The target is a polyketide cyclase from Actinomycetes, or possibly one domain of that protein.

Target sequence: MTATRTMQADADIVFNTASDDTRALAWLPPSLRTCEIVVNTDERTLEWRRNDEQCAYLRVEQGGAGTSEVELRLPDDTGGDDALRALEAEVAENFTAG

The binder is a nanobody of 122 residues, with this starting sequence: EVQVVESGGGLVQPGGSLRLSCAASGFPSGSSIDKMGWYRQAPGNQHERVAIIRSDGSTEYPDSVKGRFTISRDNAKNTGYLQMNSLKSEDTAVYYCATLIRRSETTYTYYWGQGTQVTVSS

Here is the predicted structure of the unmutated complex.
Amino acid sequence: MTATRTMQADADIVFNTASDDTRALAWLPPSLRTCEIVVNTDERTLEWRRNDEQCAYLRVEQGGAGTSEVELRLPDDTGGDDALRALEAEVAENFTAG
Amino acid sequence: EVQVVESGGGLVQPGGSLRLSCAASGFPSGSSIDKMGWYRQAPGNQHERVAIIRSDGSTEYPDSVKGRFTISRDNAKNTGYLQMNSLKSEDTAVYYCATLIRRSETTYTYYWGQGTQVTVSS
């Protein structure tokens, strides 16, 4: 199931926060904890894989000025909106905590 | 197959010490550990980073453990260590090791272990 969220930050800021392994446990659903996480900085994508199969996917696209569109695809229908809300909180902390 | 296994947890009294180990194995040929980290979670709390060590030996600690915890690594054994001294009851948690493996300039992967319980209680 796909969750989407507009965040008030540029795509590079959002993606750097999402791909920061030191922040992953703050927002990432626990079911993905044992997956291999593949980060592609050129495409601004994260892929969670298990046994050579994608089980989750995140993409960050630049939106209008100072905004980003974030798509999170999870293997089940729960927790996507909560995860993106938690990621948005981490984005705000990363931007302000410097 | 990559495996990350934590060990060294246990029950200790306040003021005591423990040494945790994080053994990583099964890496593809040509890959290496770029970063190792320790994280903890107590029941009902969010995860907290407690130590990071990079391939160049640089380290980071939050104020809550600075001066009490020391992270180190043995690159020949692909093993990281967390020395925990002056333990307090608030250090009680499951401790997780994470390893980051760089695959290329633009791609990397990371793995979490299953966790080891540390309990500080009188």

The site on the target has two parts. Helices present Ser19, Asp21, Thr22, Leu25, Ala26 and Arg33, and a strand runs from Glu36 to Asn40, flanked by the loop residues Cys35, Thr41 and Asp42. The starting nanobody lays its CDR3 loop along the strand, while CDR1, CDR2 and several framework residues meet the helical part.

Residues are numbered sequentially along each chain, without an antibody numbering scheme. All structures and binding effects here are inferred by computation, and none has been measured.

## Histidine at 108

What does p.Tyr108His do in the binder's CDR3? It is predicted to weaken binding. Tyr108 makes a backbone hydrogen bond with target Val39 and also rests against it. The new design cannot be placed reliably on the target, but a smaller, more polar ring may cover the valine less well.

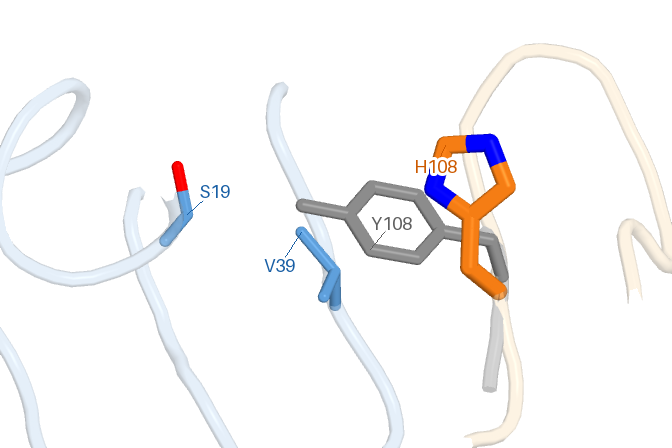
The p.Tyr108His swap, with the old side chain in gray, the new one in orange, and target Ser19 and Val39 in blue. Throughout, dashed lines are the polar contacts of just the one model drawn; some don't hold up in repeat predictions, and the text doesn't count them.

## Arginine at 110

How does p.Tyr110Arg fare? This swap is predicted to diminish binding. Binder Tyr110 lies against target Asp21, Ala24 and Ile37. Arginine could in principle pair with the aspartate, but no dependable binding position emerges, so its broad charged tip may fit this spot poorly.

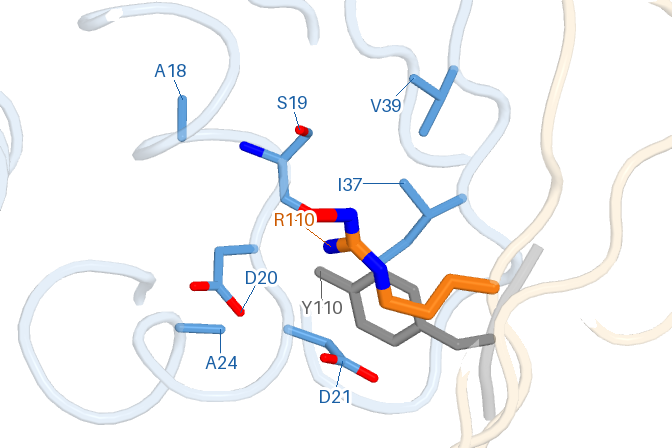
A close-up of p.Tyr110Arg with target residues including Asp21, Ala24 and Ile37.

## Lysine at 103

What follows from p.Arg103Lys? Predicted binding is essentially unchanged. Lysine keeps the salt bridge that arginine makes with target Glu36, suggesting that either positive side chain serves. Binder Tyr108 also gains a contact with target Ile37, but the swap is not carried forward.

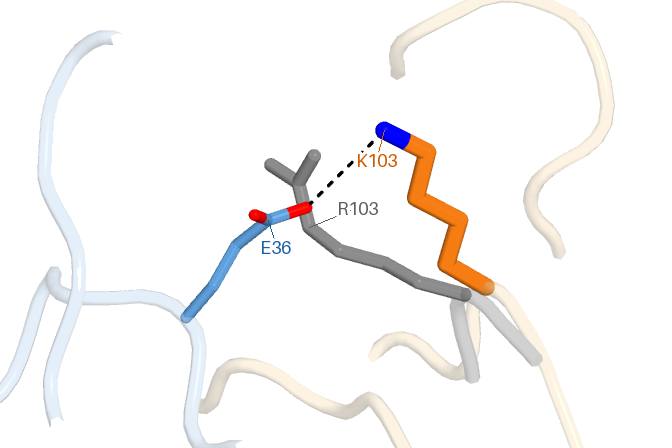
The p.Arg103Lys swap beside target Glu36, with the old binder overlaid on the new pose.

## Glutamine at 108

Does p.Tyr108Gln help or hurt? It is predicted to weaken binding. Glutamine could offer target Val39 the same backbone hydrogen bond as tyrosine, but it has no ring to lay against the valine. That loss may matter, though the new contacts are uncertain.

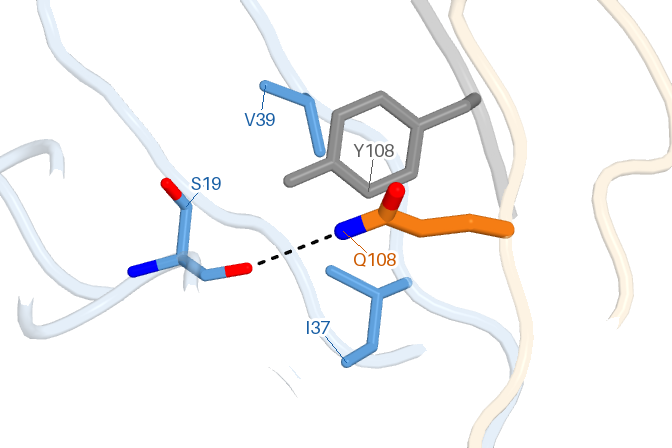
Target Ser19, Ile37 and Val39 around p.Tyr108Gln.

## Aspartate at 103, arginine at 110

What happens with p.Arg103Asp/p.Tyr110Arg? Together they are predicted to diminish binding, and the complex is poorly defined. Aspartate puts a negative charge where arginine paired with target Glu36, inviting repulsion. Its share is unknown, since arginine at 110 is already unfavorable alone.

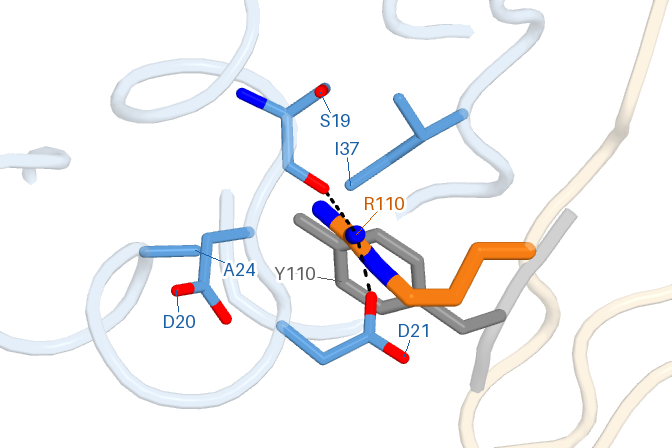
The p.Tyr110Arg swap of this pair, with target Ser19, Asp20, Asp21, Ala24 and Ile37.

## Leucine at 106

How does the interface respond to p.Thr106Leu? Binding is predicted to weaken. Binder Thr106 bonds to target Thr41 backbone to backbone, which leucine could also do, so that contact does not explain the result. The new arrangement is unresolved; perhaps threonine helps shape the loop.

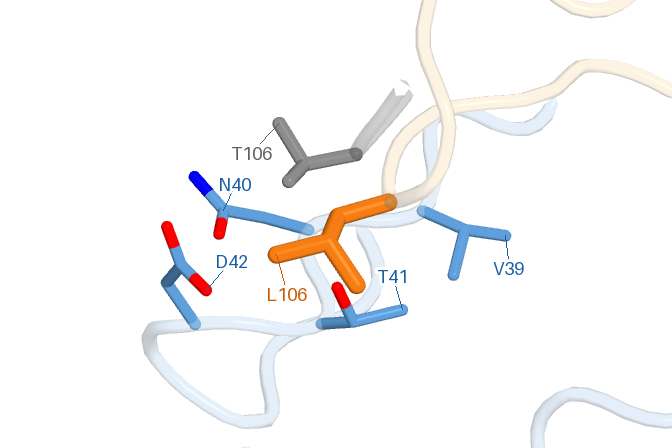
The p.Thr106Leu swap overlaid on the earlier pose, near target Val39, Asn40, Thr41 and Asp42.

## Asparagine at 103

And p.Arg103Asn? The swap is predicted to diminish binding, leaving no trustworthy placement. Asparagine is short and neutral, so it cannot reproduce the salt bridge to target Glu36. Set beside lysine, this suggests that the position needs charge, reach or both.

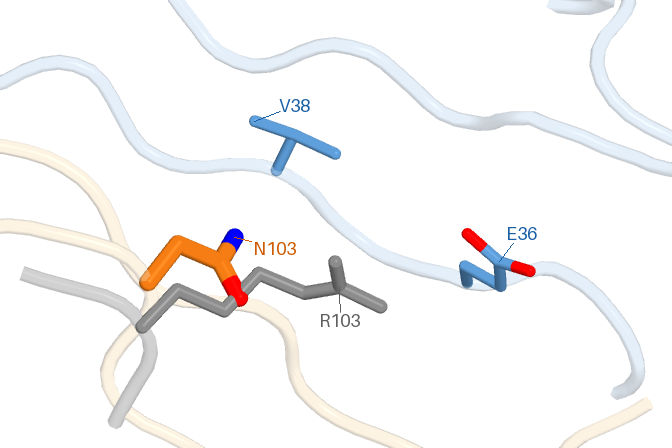
A view of p.Arg103Asn with target Glu36 and Val38.

## Tryptophan at 106

What is the effect of p.Thr106Trp? It is predicted to weaken binding. Whether the backbone bond to target Thr41 survives is unclear, because the binder's position is uncertain. As with leucine, a larger hydrophobic group may be ill suited to this polar loop of the target.

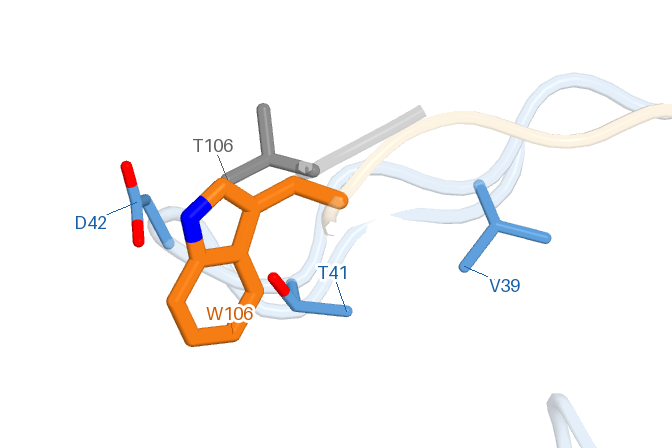
The p.Thr106Trp swap placed on the earlier pose, with target Val39, Thr41 and Asp42.

## Threonine at 100

Where does p.Leu100Thr lead? It leaves predicted binding about level. Both leucine and threonine only graze target Asp21. Elsewhere, binder Thr106 adds a hydrogen bond to target Thr41, and binder Thr107 meets target Asn40. These extra contacts bring no clear benefit, and the starting nanobody remains the best design so far.

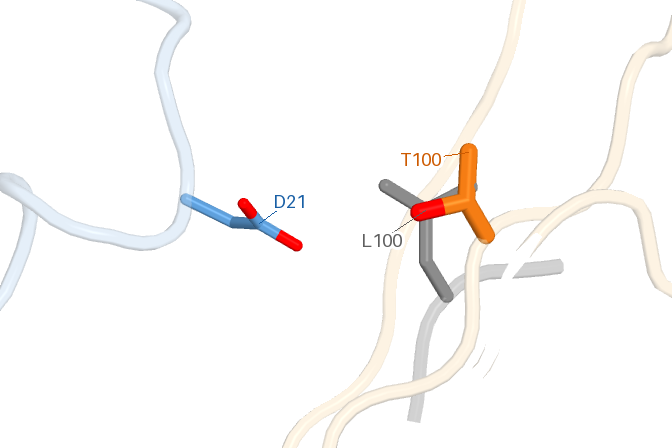
Target Asp21 beside p.Leu100Thr.

## Serine at 109, aspartate at 110

What comes of p.Thr109Ser/p.Tyr110Asp? The pair is predicted to diminish binding, and the new contacts cannot be read. Serine trims a methyl group from a residue that touches target Glu36 and Ile37. Aspartate replaces a ring with a negative charge near target Asp21. Either change could be responsible.

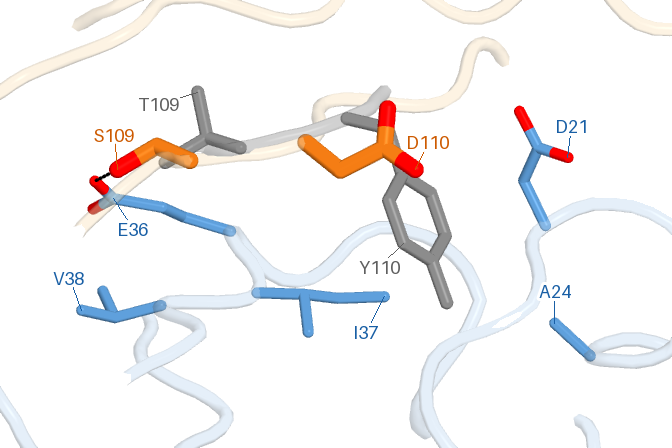
The p.Thr109Ser/p.Tyr110Asp pair with target Asp21, Ala24, Glu36, Ile37 and Val38.

## Isoleucine at 100, leucine at 108

How does p.Leu100Ile/p.Tyr108Leu compare? This combination is predicted to weaken binding and gives no convincing complex. Binder Leu100 hardly reaches target Asp21, whereas binder Tyr108 sits on target Val39. Losing the tyrosine would fit the other results at 108, though neither swap is tested alone.

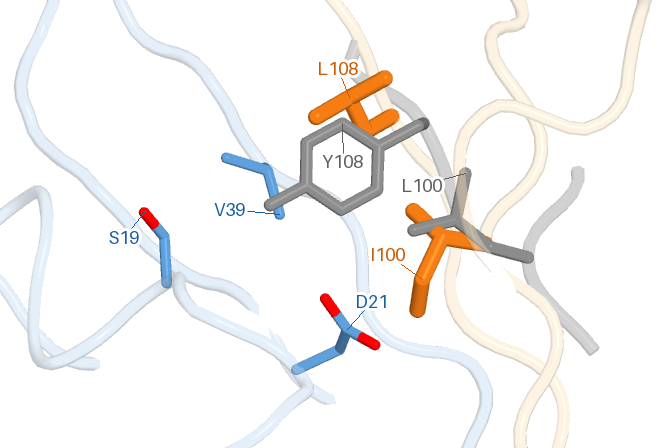
A close-up of p.Leu100Ile/p.Tyr108Leu with target Ser19, Asp21 and Val39.

## Tyrosines at 103 and 106

What about p.Arg103Tyr/p.Thr106Tyr? Binding is predicted to diminish. One swap removes the charge that pairs with target Glu36, and the other adds bulk beside target Thr41. Both are plausible costs, but with two changes and no settled structure they cannot be separated.

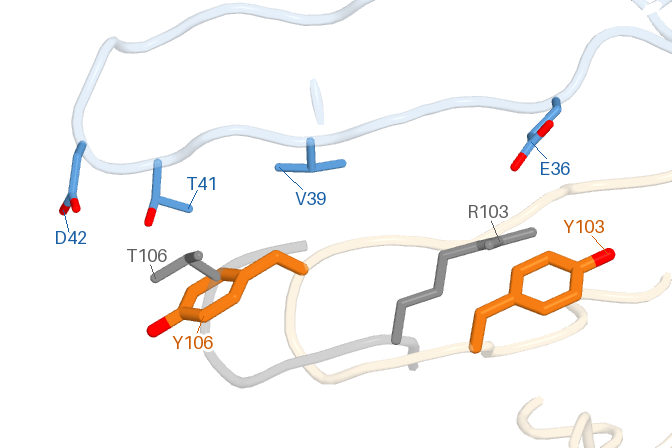
Target Glu36, Val39, Thr41 and Asp42 around p.Arg103Tyr/p.Thr106Tyr.

## Tryptophan at 110

Which way does p.Tyr110Trp move the design? It is predicted to weaken binding. Tryptophan is aromatic too, but its double ring may not fit where tyrosine meets target Asp21, Ala24 and Ile37. The modelled complex is too uncertain to confirm this.

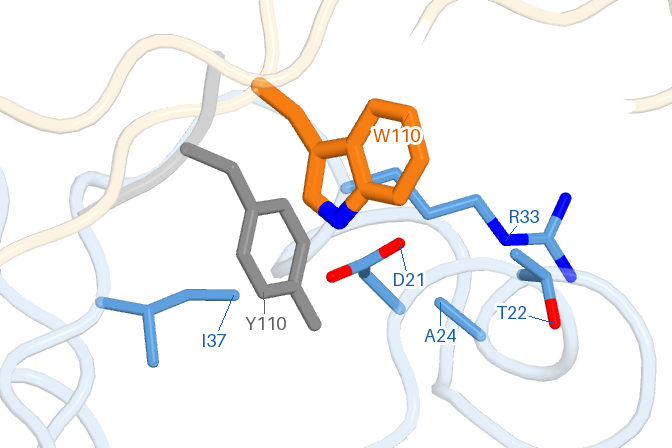
The p.Tyr110Trp swap among target Asp21, Thr22, Ala24, Arg33 and Ile37.

## Glycine at 110

What does p.Tyr110Gly bring? The change is predicted to diminish binding, with no clear docking position. Glycine has no side chain to replace the ring against target Asp21, Ala24 and Ile37, and its flexibility may also loosen CDR3.

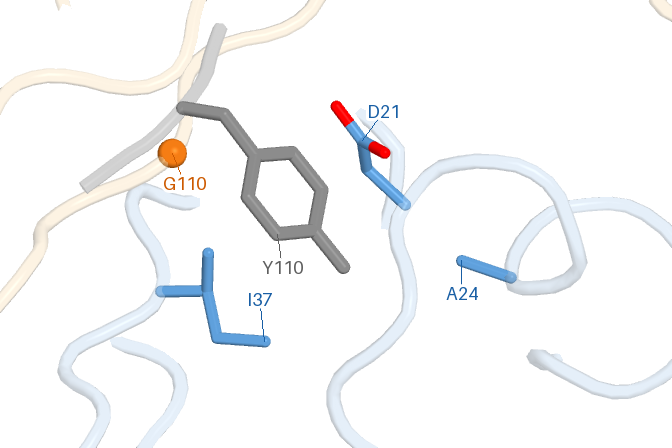
A view of p.Tyr110Gly with target Asp21, Ala24 and Ile37.

## Histidine at 109

How does p.Thr109His turn out? It is predicted to weaken binding. Binder Thr109 contacts target Glu36 and Ile37, and its branched side chain favors an extended backbone. Histidine cannot be positioned with confidence in this design, so the contacts leave the cause open.

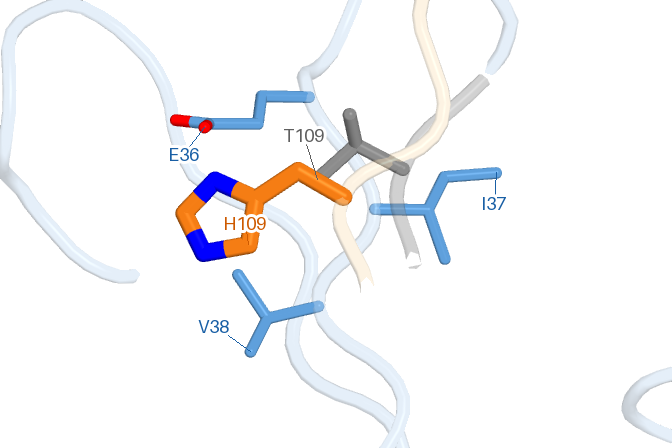
The p.Thr109His swap alongside target Glu36, Ile37 and Val38.

## Tyrosine at 35

What happens in CDR1 with p.Lys35Tyr? This swap is predicted to diminish binding. Binder Lys35 forms a salt bridge with target Asp21, which a neutral ring cannot replace. The binder's placement becomes doubtful, consistent with this charge pair anchoring it to the helical part of the site.

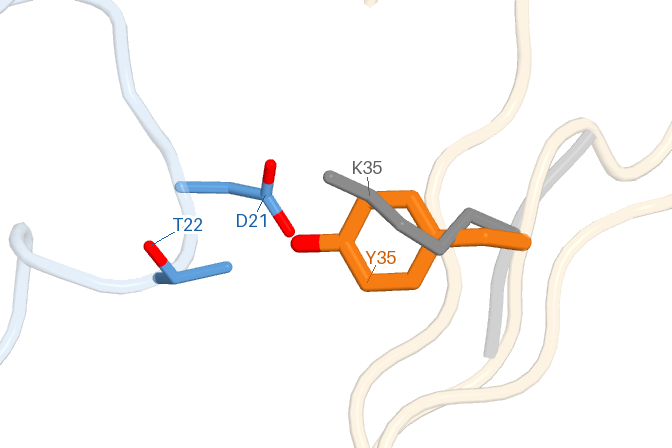
The p.Lys35Tyr swap superimposed on the earlier pose, with target Asp21 and Thr22.

## Leucine at 106, histidine at 109

How do p.Thr106Leu/p.Thr109His behave together? They are predicted to weaken binding. The design replaces one threonine beside target Thr41 and another beside target Glu36 and Ile37, and yields no reliable interface. Each swap is unfavorable alone, and neither appears to compensate for the other.

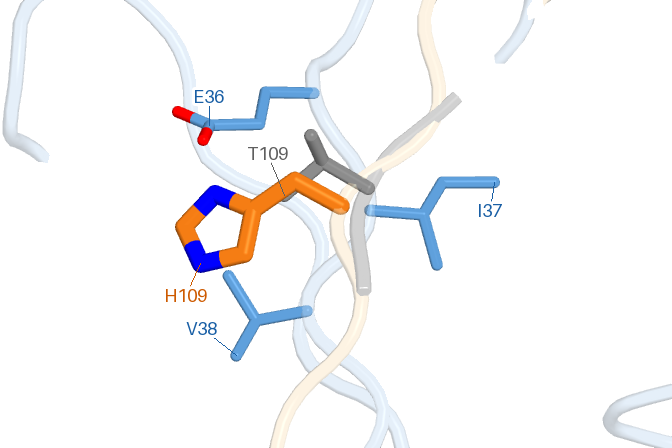
The p.Thr109His swap of this pair, with target Glu36, Ile37 and Val38.

## Threonine at 100, lysine at 110

What results from p.Leu100Thr/p.Tyr110Lys? The pair is predicted to boost binding greatly, and both swaps are carried forward in the new best design so far.

Where tyrosine simply lay against target Asp21, Ala24 and Ile37, binder Lys110 forms a salt bridge with Asp21 and a hydrogen bond to the backbone of target Ser19. It still touches Asp21 and Ile37, and its backbone now bonds to that of Ile37. Binder Thr100 makes no lasting contact, where leucine brushed target Asp21. Binder Tyr39 gains a contact with that aspartate, and binder Thr106 adds a hydrogen bond to target Thr41.

Since p.Leu100Thr alone changes little, lysine is the likelier source of the gain, although it is never tested without Thr100. The arginine result suggests that charge is not enough: lysine's slim chain and compact tip may be what lets it reach both polar partners.

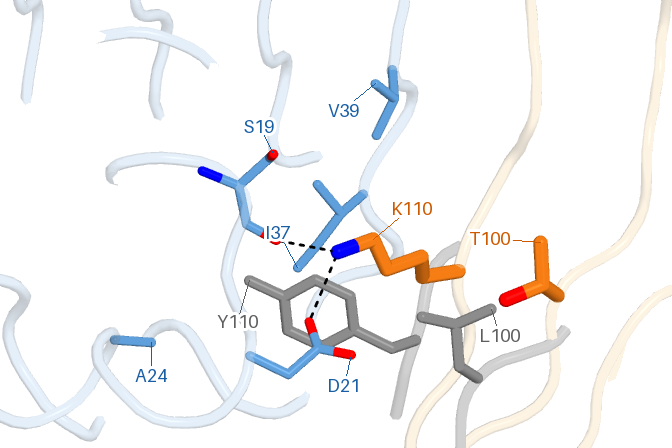
The p.Leu100Thr/p.Tyr110Lys pair with target Ser19, Asp21, Ala24, Ile37 and Val39.

## Histidine at 109 beside Lys110

What does p.Thr109His do in this setting? It is predicted to strengthen binding, and the swap is kept. In the design it builds on, binder Thr109 touches only target Glu36. Histidine hydrogen bonds to that glutamate and leans on target Val38, while binder Lys110 gains a contact with target Val39.

The same swap is unfavorable in the starting nanobody, so its value depends on the residues at 100 and 110. One possibility is that Lys110 holds CDR3 against the strand in a way that lets the histidine ring find its partners.

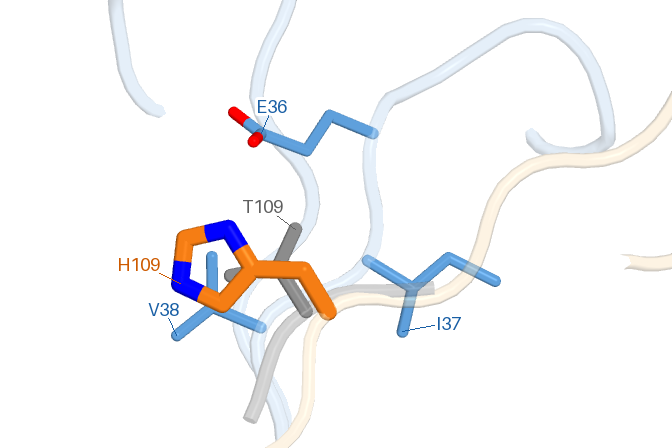
Target Glu36, Ile37 and Val38 around p.Thr109His.

## What this target wants

The best design overall carries p.Leu100Thr/p.Thr109His/p.Tyr110Lys. Together these swaps are predicted to strengthen binding greatly over the start, and the interface is modelled with moderate confidence.

Final sequence: EVQVVESGGGLVQPGGSLRLSCAASGFPSGSSIDKMGWYRQAPGNQHERVAIIRSDGSTEYPDSVKGRFTISRDNAKNTGYLQMNSLKSEDTAVYYCATTIRRSETTYHKYWGQGTQVTVSS

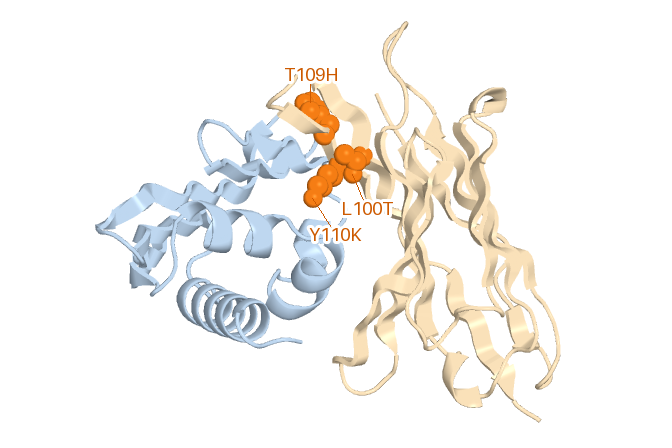
The whole final complex, with the target in pale blue, the binder in pale orange and the side chains that differ from the start as orange spheres.

The predictions favor a CDR3 that pairs with the target's strand and adjoining loop, through backbone bonds from binder positions 106, 108 and 110 to target Thr41, Val39 and Ile37. Along this stretch they prefer a small, polar threonine at 106, a tyrosine covering the valine at 108, and lysine at 110, here accompanied by threonine at the peripheral position 100. With those in place, histidine suits 109.

They also favor partners for the target's acidic residues. Target Asp21 takes salt bridges from binder Lys35 and Lys110 and a hydrogen bond from binder Tyr39, while target Glu36 takes hydrogen bonds from binder His109 and Tyr111. Arginine or lysine at 103 suits the starting interface, though its salt bridge is not among the final contacts. The binder's framework residues His47, Tyr96 and Trp112 meet the target's helices, but are never varied.

The predictions argue against removing the positive charge at 35 or 103, adding hydrophobic bulk at 106, or trading Tyr108 for a smaller residue. Arginine, tryptophan and glycine at 110 are disfavored too, as is aspartate in the one pairing tried. These cautions all come from the starting nanobody, and position 109 shows that a rejected swap can deserve another look once its neighbors change.